Mutations in a nanobody designed against an anti-sigma factor antagonist

Target, an anti-sigma factor antagonist from Pseudomonadota: MNLTTETVDGKTVLRLGEPRLDAHNSGELKDFMLRLLEGGGRHLIVDLSPVSFIDSSGLGALLSGQKNAALRSGAFMLAGLQPRVHAMFELTRLHRVFEIYSTVEDALRGE

Starting binder, a 113-residue nanobody: EVQLVESGGGVVQPGGSLRLSCVASRILFKFLDYAWYRQTPGNQRDWLATIDDEGITKYADSVKGRFTVSRDNAKNTVYLQMNSLRPEDTALYYCRDEILDYWGQGTLVTVSS

A model of the two together, with the target as the first chain:
Amino acid sequence: MNLTTETVDGKTVLRLGEPRLDAHNSGELKDFMLRLLEGGGRHLIVDLSPVSFIDSSGLGALLSGQKNAALRSGAFMLAGLQPRVHAMFELTRLHRVFEIYSTVEDALRGE
Amino acid sequence: EVQLVESGGGVVQPGGSLRLSCVASRILFKFLDYAWYRQTPGNQRDWLATIDDEGITKYADSVKGRFTVSRDNAKNTVYLQMNSLRPEDTALYYCRDEILDYWGQGTLVTVSS
């Protein structure tokens, strides 16, 4: 899957270049986030703005990233959720588990 | 909707065994962590055992070697196998979703001659 990273003010912005986060690519995302955290990244911002569809496997990968960041006393933030994707977080109650921001800029500021 | 339903409690003699079940009807079950707790009147809930999404288990010293937590992702169910039961194991037993912080209603276990 198309994954890019950028370091901004000591935080890692991970951009998903895919319209879908599902069973076909969620395992790759999970492994990539774990490698970033093992490599010393402690503050991950996942830019979901390109993503128009997510399933339970995609949600599971994001949960794994959250859990692994927390184990390392880090931060894990989501940004740019499209309305349909945000509705899935609300339906599953995962909006209560994640720090969700409207934009990557908001996540970088902690606003 | 998130609901956890415990079952399998009952009355058993010392030295006996029971298996508790906790059913969670969720599409995310296989990605969540679950734990068992117990509570006696006037006391806080005591942690007993945890099983994570990968099946890794941890136990309180008070139950290690006697209790076994397991999960069946196909049935969305967490189990607590309780062996060598003692009168001090008498309590209300709860299942908890450790990620979303939901609790079941509890199932009563009474160990009495």
């Amino acid at each position: 899957m198309n994954l890019t990273t950028e370091t901004v003010d000591g935080k890692t912005v991970l951009r998903l270049g895919e319209p879908r986060l599902d069973a076909h690519n969620s395992g790759e995302l999970k492994d990539f986030m774990l490698r970033l955290l093992e490599g010393g990244g402690r503050h991950l911002i996942v830019d979901l703005s390109p993503v128009s569809f997510i399933d339970s496997s995609g949600l599971g990968a994001l949960l794994s990233g959250q859990k692994n960041a927390a184990l390392r006393s880090g931060a894990f933030m989501l940004a740019g959720l499209q309305p349909r994707v945000h509705a899935m977080f609300e339906l599953t109650r995962l909006h209560r588990v994640f720090e969700i921001y409207s934009t990557v800029e908001d996540a970088l500021r902690g606003e | 909707e998130v609901q956890l339903v415990e079952s399998g409690g009952g009355v058993v003699q010392p030295g006996g065994s029971l298996r508790l079940s906790c059913v969670a009807s969720r599409i995310l079950f296989k990605f969540l962590d679950y734990a068992w707790y117990r509570q006696t009147p006037g006391n806080q809930r005591d942690w007993l055992a945890t099983i994570d999404d990968e099946g890794i288990t941890k136990y309180a010293d008070s139950v290690k070697g006697r209790f076994t937590v397991s999960r069946d992702n196909a049935k969305n169910t967490v189990y607590l196998q309780m062996n060598s039961l003692r009168p001090e194991d008498t309590a209300l037993y709860y299942c908890r979703d450790e990620i979303l912080d939901y609790w079941g209603q509890g199932t009563l276990v009474t160990v009495s001659s």

The site comprises the target's helical residues S56, S57, L59, G60, L63, Q66, K67 and T92 and its loop residues R93, L94 and V97. Nothing here was measured: all structures and effects on binding are model predictions. Mutations are always in the binder, which is numbered sequentially rather than by an antibody scheme. Each candidate is compared with the baseline, the best design so far.

1. Y102E changes a CDR3 tyrosine that hydrogen-bonds to target R93. The candidate scores above the starting design and becomes the baseline. The glutamate forms salt bridges with target R93 and R96, and this charge pairing probably outweighs a new approach of binder R26 to the like-charged R93.

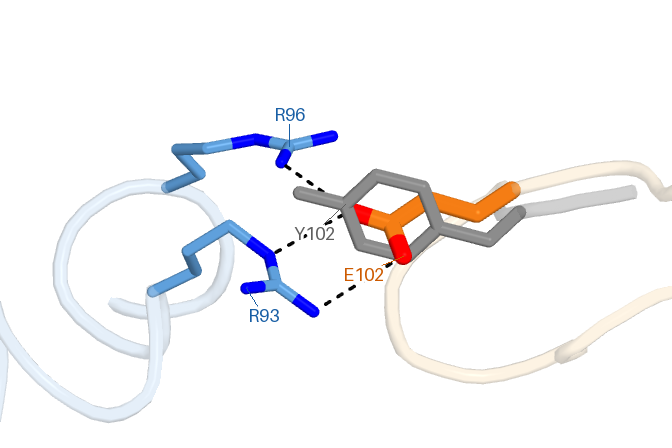
Y102E beside target R93 and R96, with the old side chain gray, the new one orange and target residues blue. Only one of the repeated predictions is pictured each time, with dashes for its possible hydrogen bonds; the text follows the consensus of the predictions, so the two can differ.

2. L28S replaces a CDR1 leucine that rests against target S56, L59, T92 and L94. It ranks far worse than the baseline. Serine keeps only T92 and is probably too small and polar for this largely hydrophobic patch.

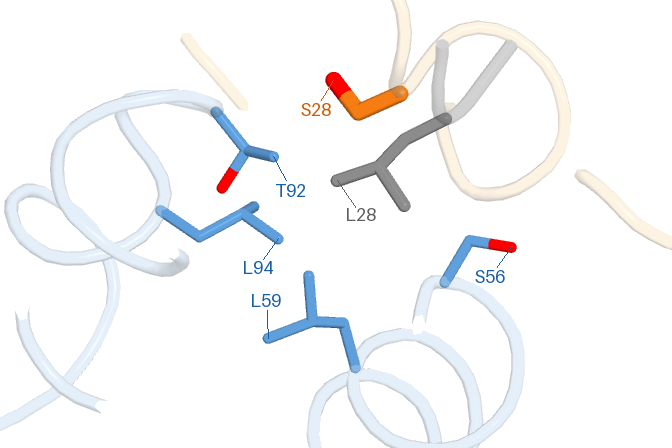
L28S with target S56, L59, T92 and L94.

3. E102F removes the glutamate paired with target R93 and R96. The result scores below the baseline. The ring lies against R93 but cannot form salt bridges, which suggests that charge serves better here than aromatic bulk.

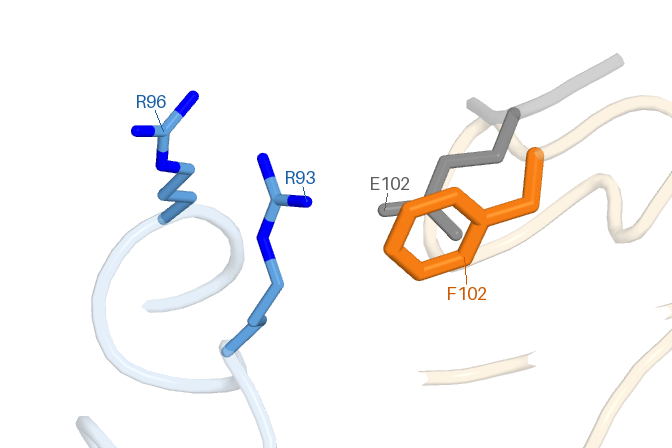
E102F beside target R93 and R96.

4. I99F alters a CDR3 isoleucine in contact with target V97. This candidate ranks worse. Phenylalanine leaves V97 for target L63 and K67, and binder D52 gains a salt bridge to K67. These contacts do not clearly explain the decline.

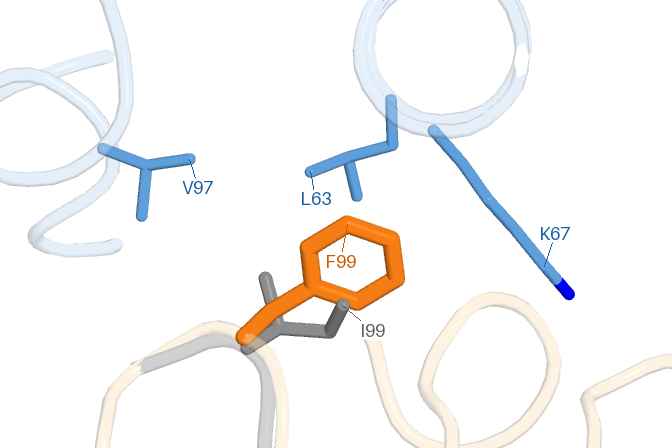
I99F among target L63, K67 and V97.

5. L28A shortens the leucine that meets target S56, L59, T92 and L94. The score falls below the baseline. Alanine only grazes L94, although binder I27 now reaches target L91. A nonpolar side chain apparently needs enough length to fill the patch.

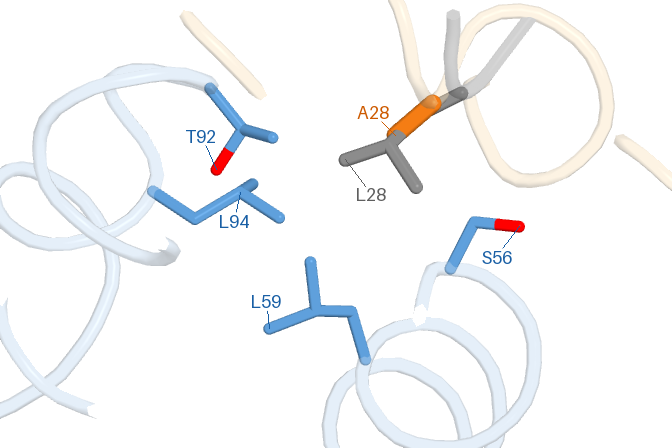
L28A with target S56, L59, T92 and L94.

6. L28R+L32I changes the same leucine along with CDR1 L32, which brushes target L63. The pair ranks far worse. R28 leaves the patch and sits near the like-charged target R93, while I32 makes no lasting contact and several neighboring contacts shift. Lost packing and repulsion are plausible causes, but neither mutation is isolated.

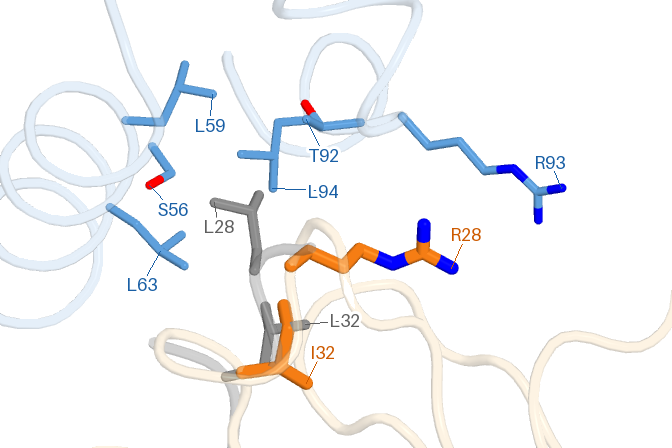
L28R+L32I near target S56, L59, L63, T92, R93 and L94.

7. L32W+L100E replaces L32, at the edge of target L63, and CDR3 L100, which lies against target R93 and has a backbone hydrogen bond with R96. The candidate scores far below the baseline. Its position on the target cannot be predicted reliably, so the contacts offer no explanation and neither mutation can be singled out.

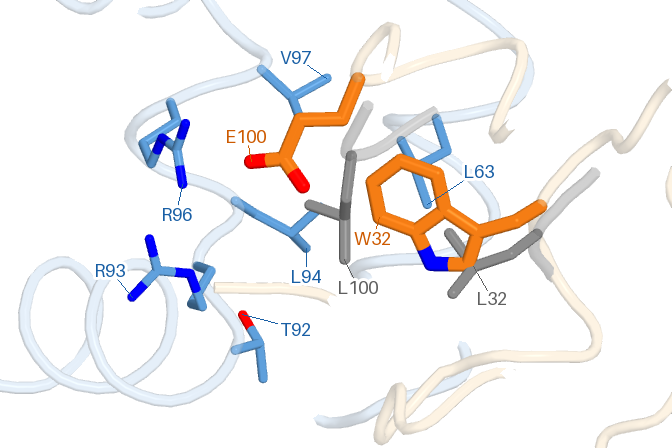
L32W+L100E near target L63, T92, R93, L94, R96 and V97.

8. F31M exchanges a CDR1 phenylalanine that covers target S56, S57 and G60. It ranks worse. Methionine retains S56 and G60 but loses S57. Small residues leave this helix face open, and a flat ring likely covers it better than a flexible chain.

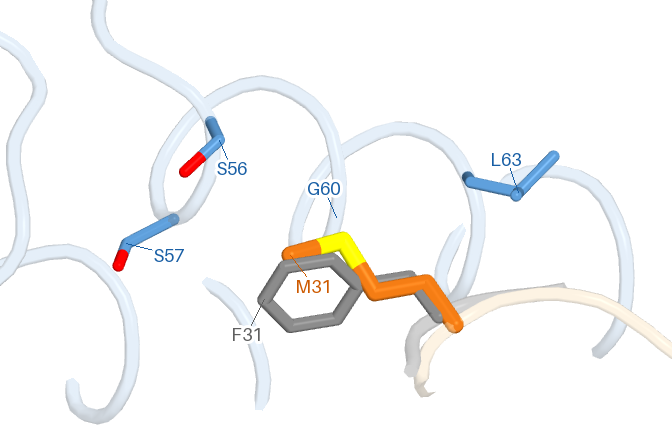
F31M over target S56, S57, G60 and L63.

9. I99R replaces the isoleucine next to target V97. Scoring above the baseline, this candidate takes its place. Arginine lies along target L63 and hydrogen-bonds to the L63 backbone and to Q66, so its long stem and polar tip both appear useful. Elsewhere, binder Q3 hydrogen-bonds to target R93, binder D52 pairs with target K67, and binder L100 reaches target V97.

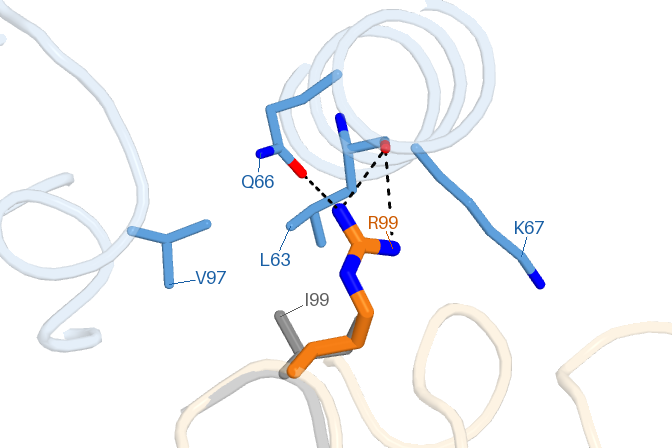
I99R among target L63, Q66, K67 and V97.

10. D52N neutralizes the CDR2 aspartate now paired with target K67. The candidate ranks worse. Asparagine is similar in size but makes only faint contact with K67, pointing to the charge as the useful feature.

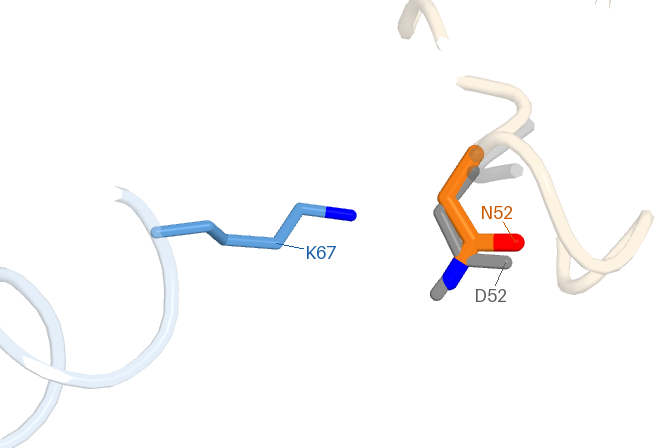
D52N beside target K67.

11. F31R substitutes the ring that rests on target S56 and G60 in this baseline. Its score is far below the baseline's. Arginine keeps only G60, and binder Q3 no longer lies against target R93. A flexible, charged chain seems a poor cover for this surface.

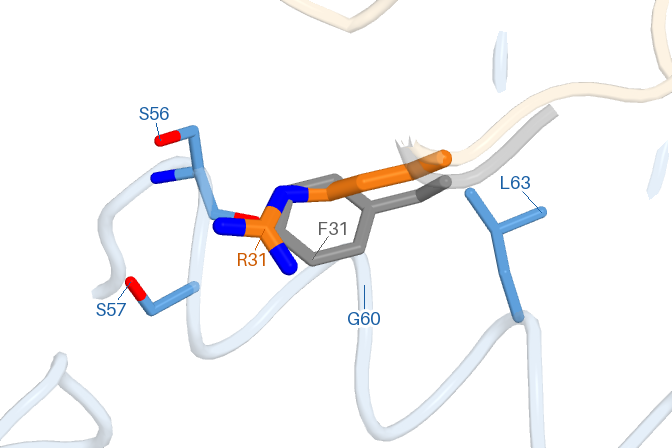
F31R over target S56, S57, G60 and L63.

12. L28W enlarges the leucine seated among target S56, L59, T92 and L94. It ranks far worse. Tryptophan keeps only T92, and binder Q3 and L100 lose their contacts with target R93. The ring is probably too bulky, so the patch appears to limit size in both directions.

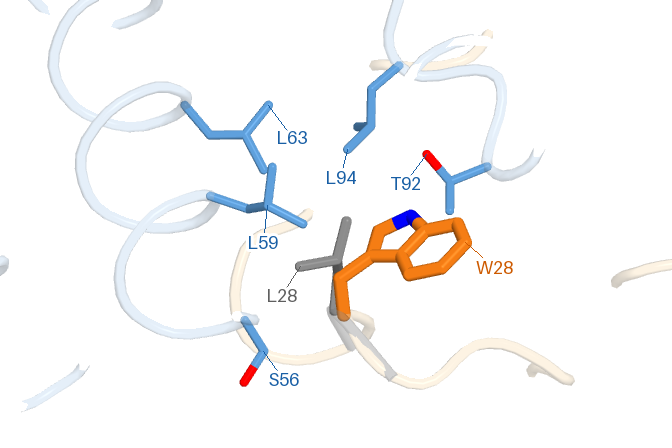
L28W with target S56, L59, L63, T92 and L94.

13. I56T+L100R changes a CDR2 isoleucine with no persistent target contact and the leucine that touches target R93 and V97. The pair ranks better and becomes the baseline. Binder T56 also stays clear of the target. R100 lies against target R93, L94 and V97 and hydrogen-bonds to the T92 backbone, despite sharing R93's charge. Binder E102 settles against R93 but loses its salt bridge to target R96. The contacts suggest R100 as the source of the gain, though neither mutation is tested alone.

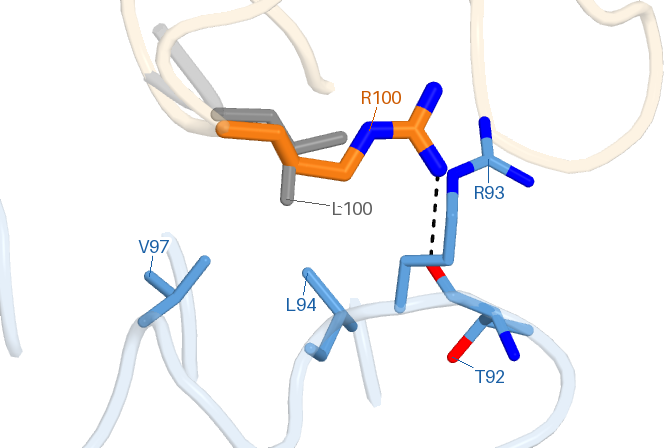
L100R beside target T92, R93, L94 and V97.

14. F31P puts proline in place of the ring over target S56, S57 and G60. The candidate scores far below the baseline. No dependable binding arrangement is predicted. Proline may both uncover the helix face and distort CDR1, but there are no contacts to confirm this.

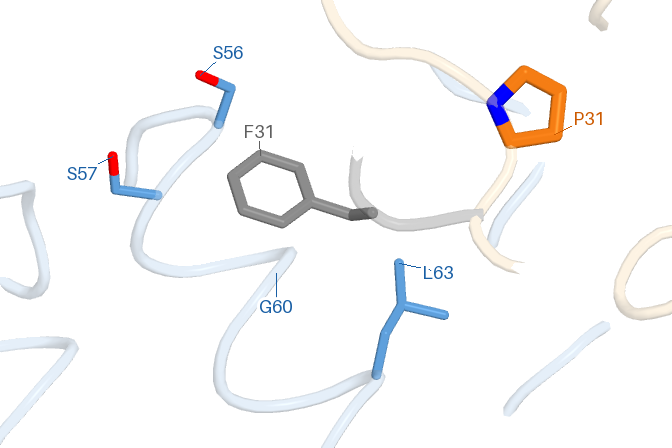
F31P laid onto the earlier design's pose, with target S56, S57, G60 and L63.

15. D33N removes the charge from a CDR1 aspartate that forms a salt bridge with target K67. It ranks far worse. Asparagine holds no stable target contact, and although binder E102 regains its bridge to target R96, that apparently cannot offset the lost pairing.

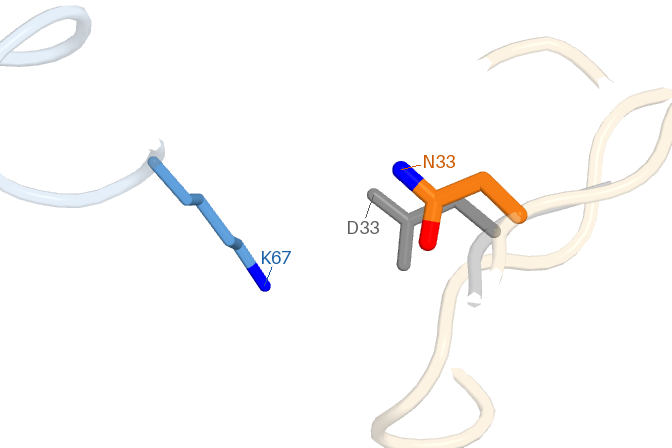
D33N beside target K67.

16. R99Y replaces the arginine that lies along target L63 and hydrogen-bonds to its backbone and to Q66. The score drops far below the baseline. Tyrosine still touches L63 but loses the hydrogen bonds. As with phenylalanine, contact from a ring seems insufficient here.

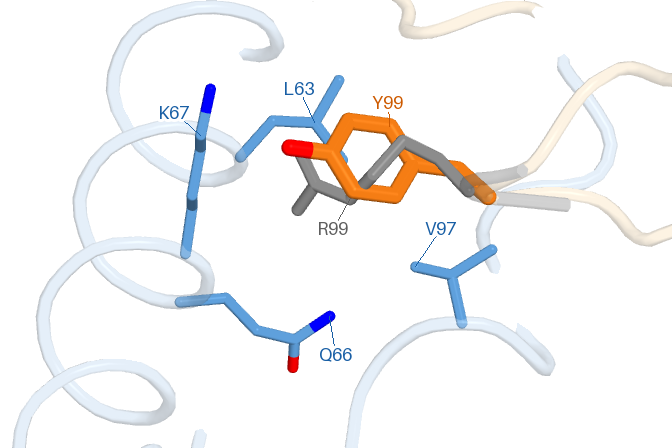
R99Y among target L63, Q66, K67 and V97.

17. D53S changes another CDR2 aspartate paired with target K67. The candidate ranks about level with the baseline, which is retained. Serine only skims K67, and binder F31 loses contact with target S56. This salt bridge appears dispensable, perhaps because binder D33 and D52 remain to balance the lysine.

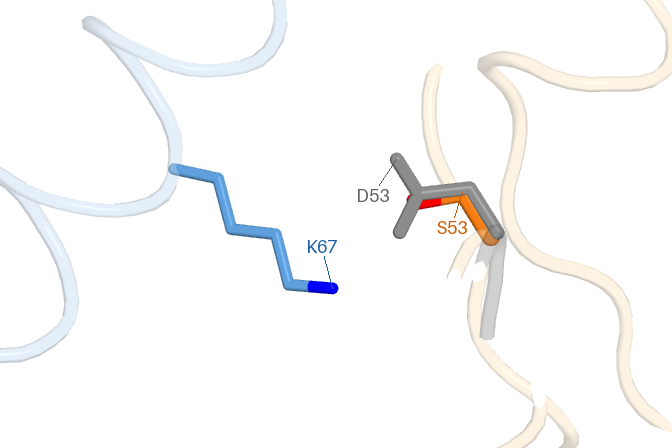
D53S beside target K67.

18. R99K keeps the positive charge of the arginine bonded to target L63 and Q66. It scores below the baseline. Lysine makes only light contact with target L63, Q66, K67 and V97, and binder D33 loses its bridge to K67. Arginine's broad hydrogen-bonding tip probably matters more than charge alone.

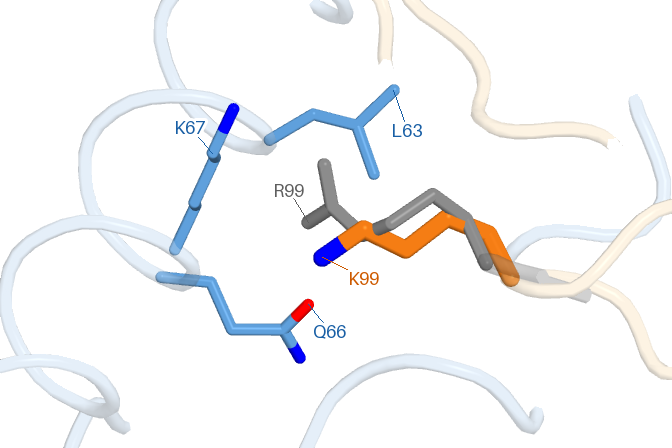
R99K beside target L63, Q66 and K67.

The best design is candidate 13, which carries I56T+I99R+L100R+Y102E. It ranks far better than the starting design, and its interface is predicted with confidence.

Final binder: EVQLVESGGGVVQPGGSLRLSCVASRILFKFLDYAWYRQTPGNQRDWLATIDDEGTTKYADSVKGRFTVSRDNAKNTVYLQMNSLRPEDTALYYCRDERRDEWGQGTLVTVSS

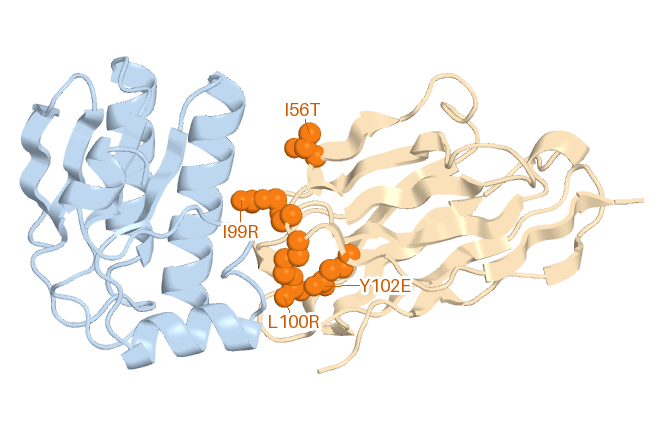
The final complex, with the target pale blue, the binder pale orange and side chains that differ from the start as orange spheres.

The predictions favor a binder that combines closely fitted hydrophobic side chains with well-placed polar ones. In CDR1, binder position 28 needs a medium aliphatic side chain, leucine, for the target patch of S56, L59, T92 and L94, and position 31 does best with phenylalanine over target S56, S57 and G60. Target K67 calls for acidic partners, above all binder D33 and then D52, while D53 can give way to serine.

In CDR3, the predictions favor arginine at 99 to hydrogen-bond with target Q66 and the L63 backbone, and glutamate at 102 to pair with target R93. Arginine at 100 fits against target T92, R93, L94 and V97, though its benefit is seen only together with I56T. The changes to avoid are smaller or much bulkier residues at 28, loss of the ring at 31, neutral amides at 33 or 52, aromatics or lysine at 99, and aromatics at 102.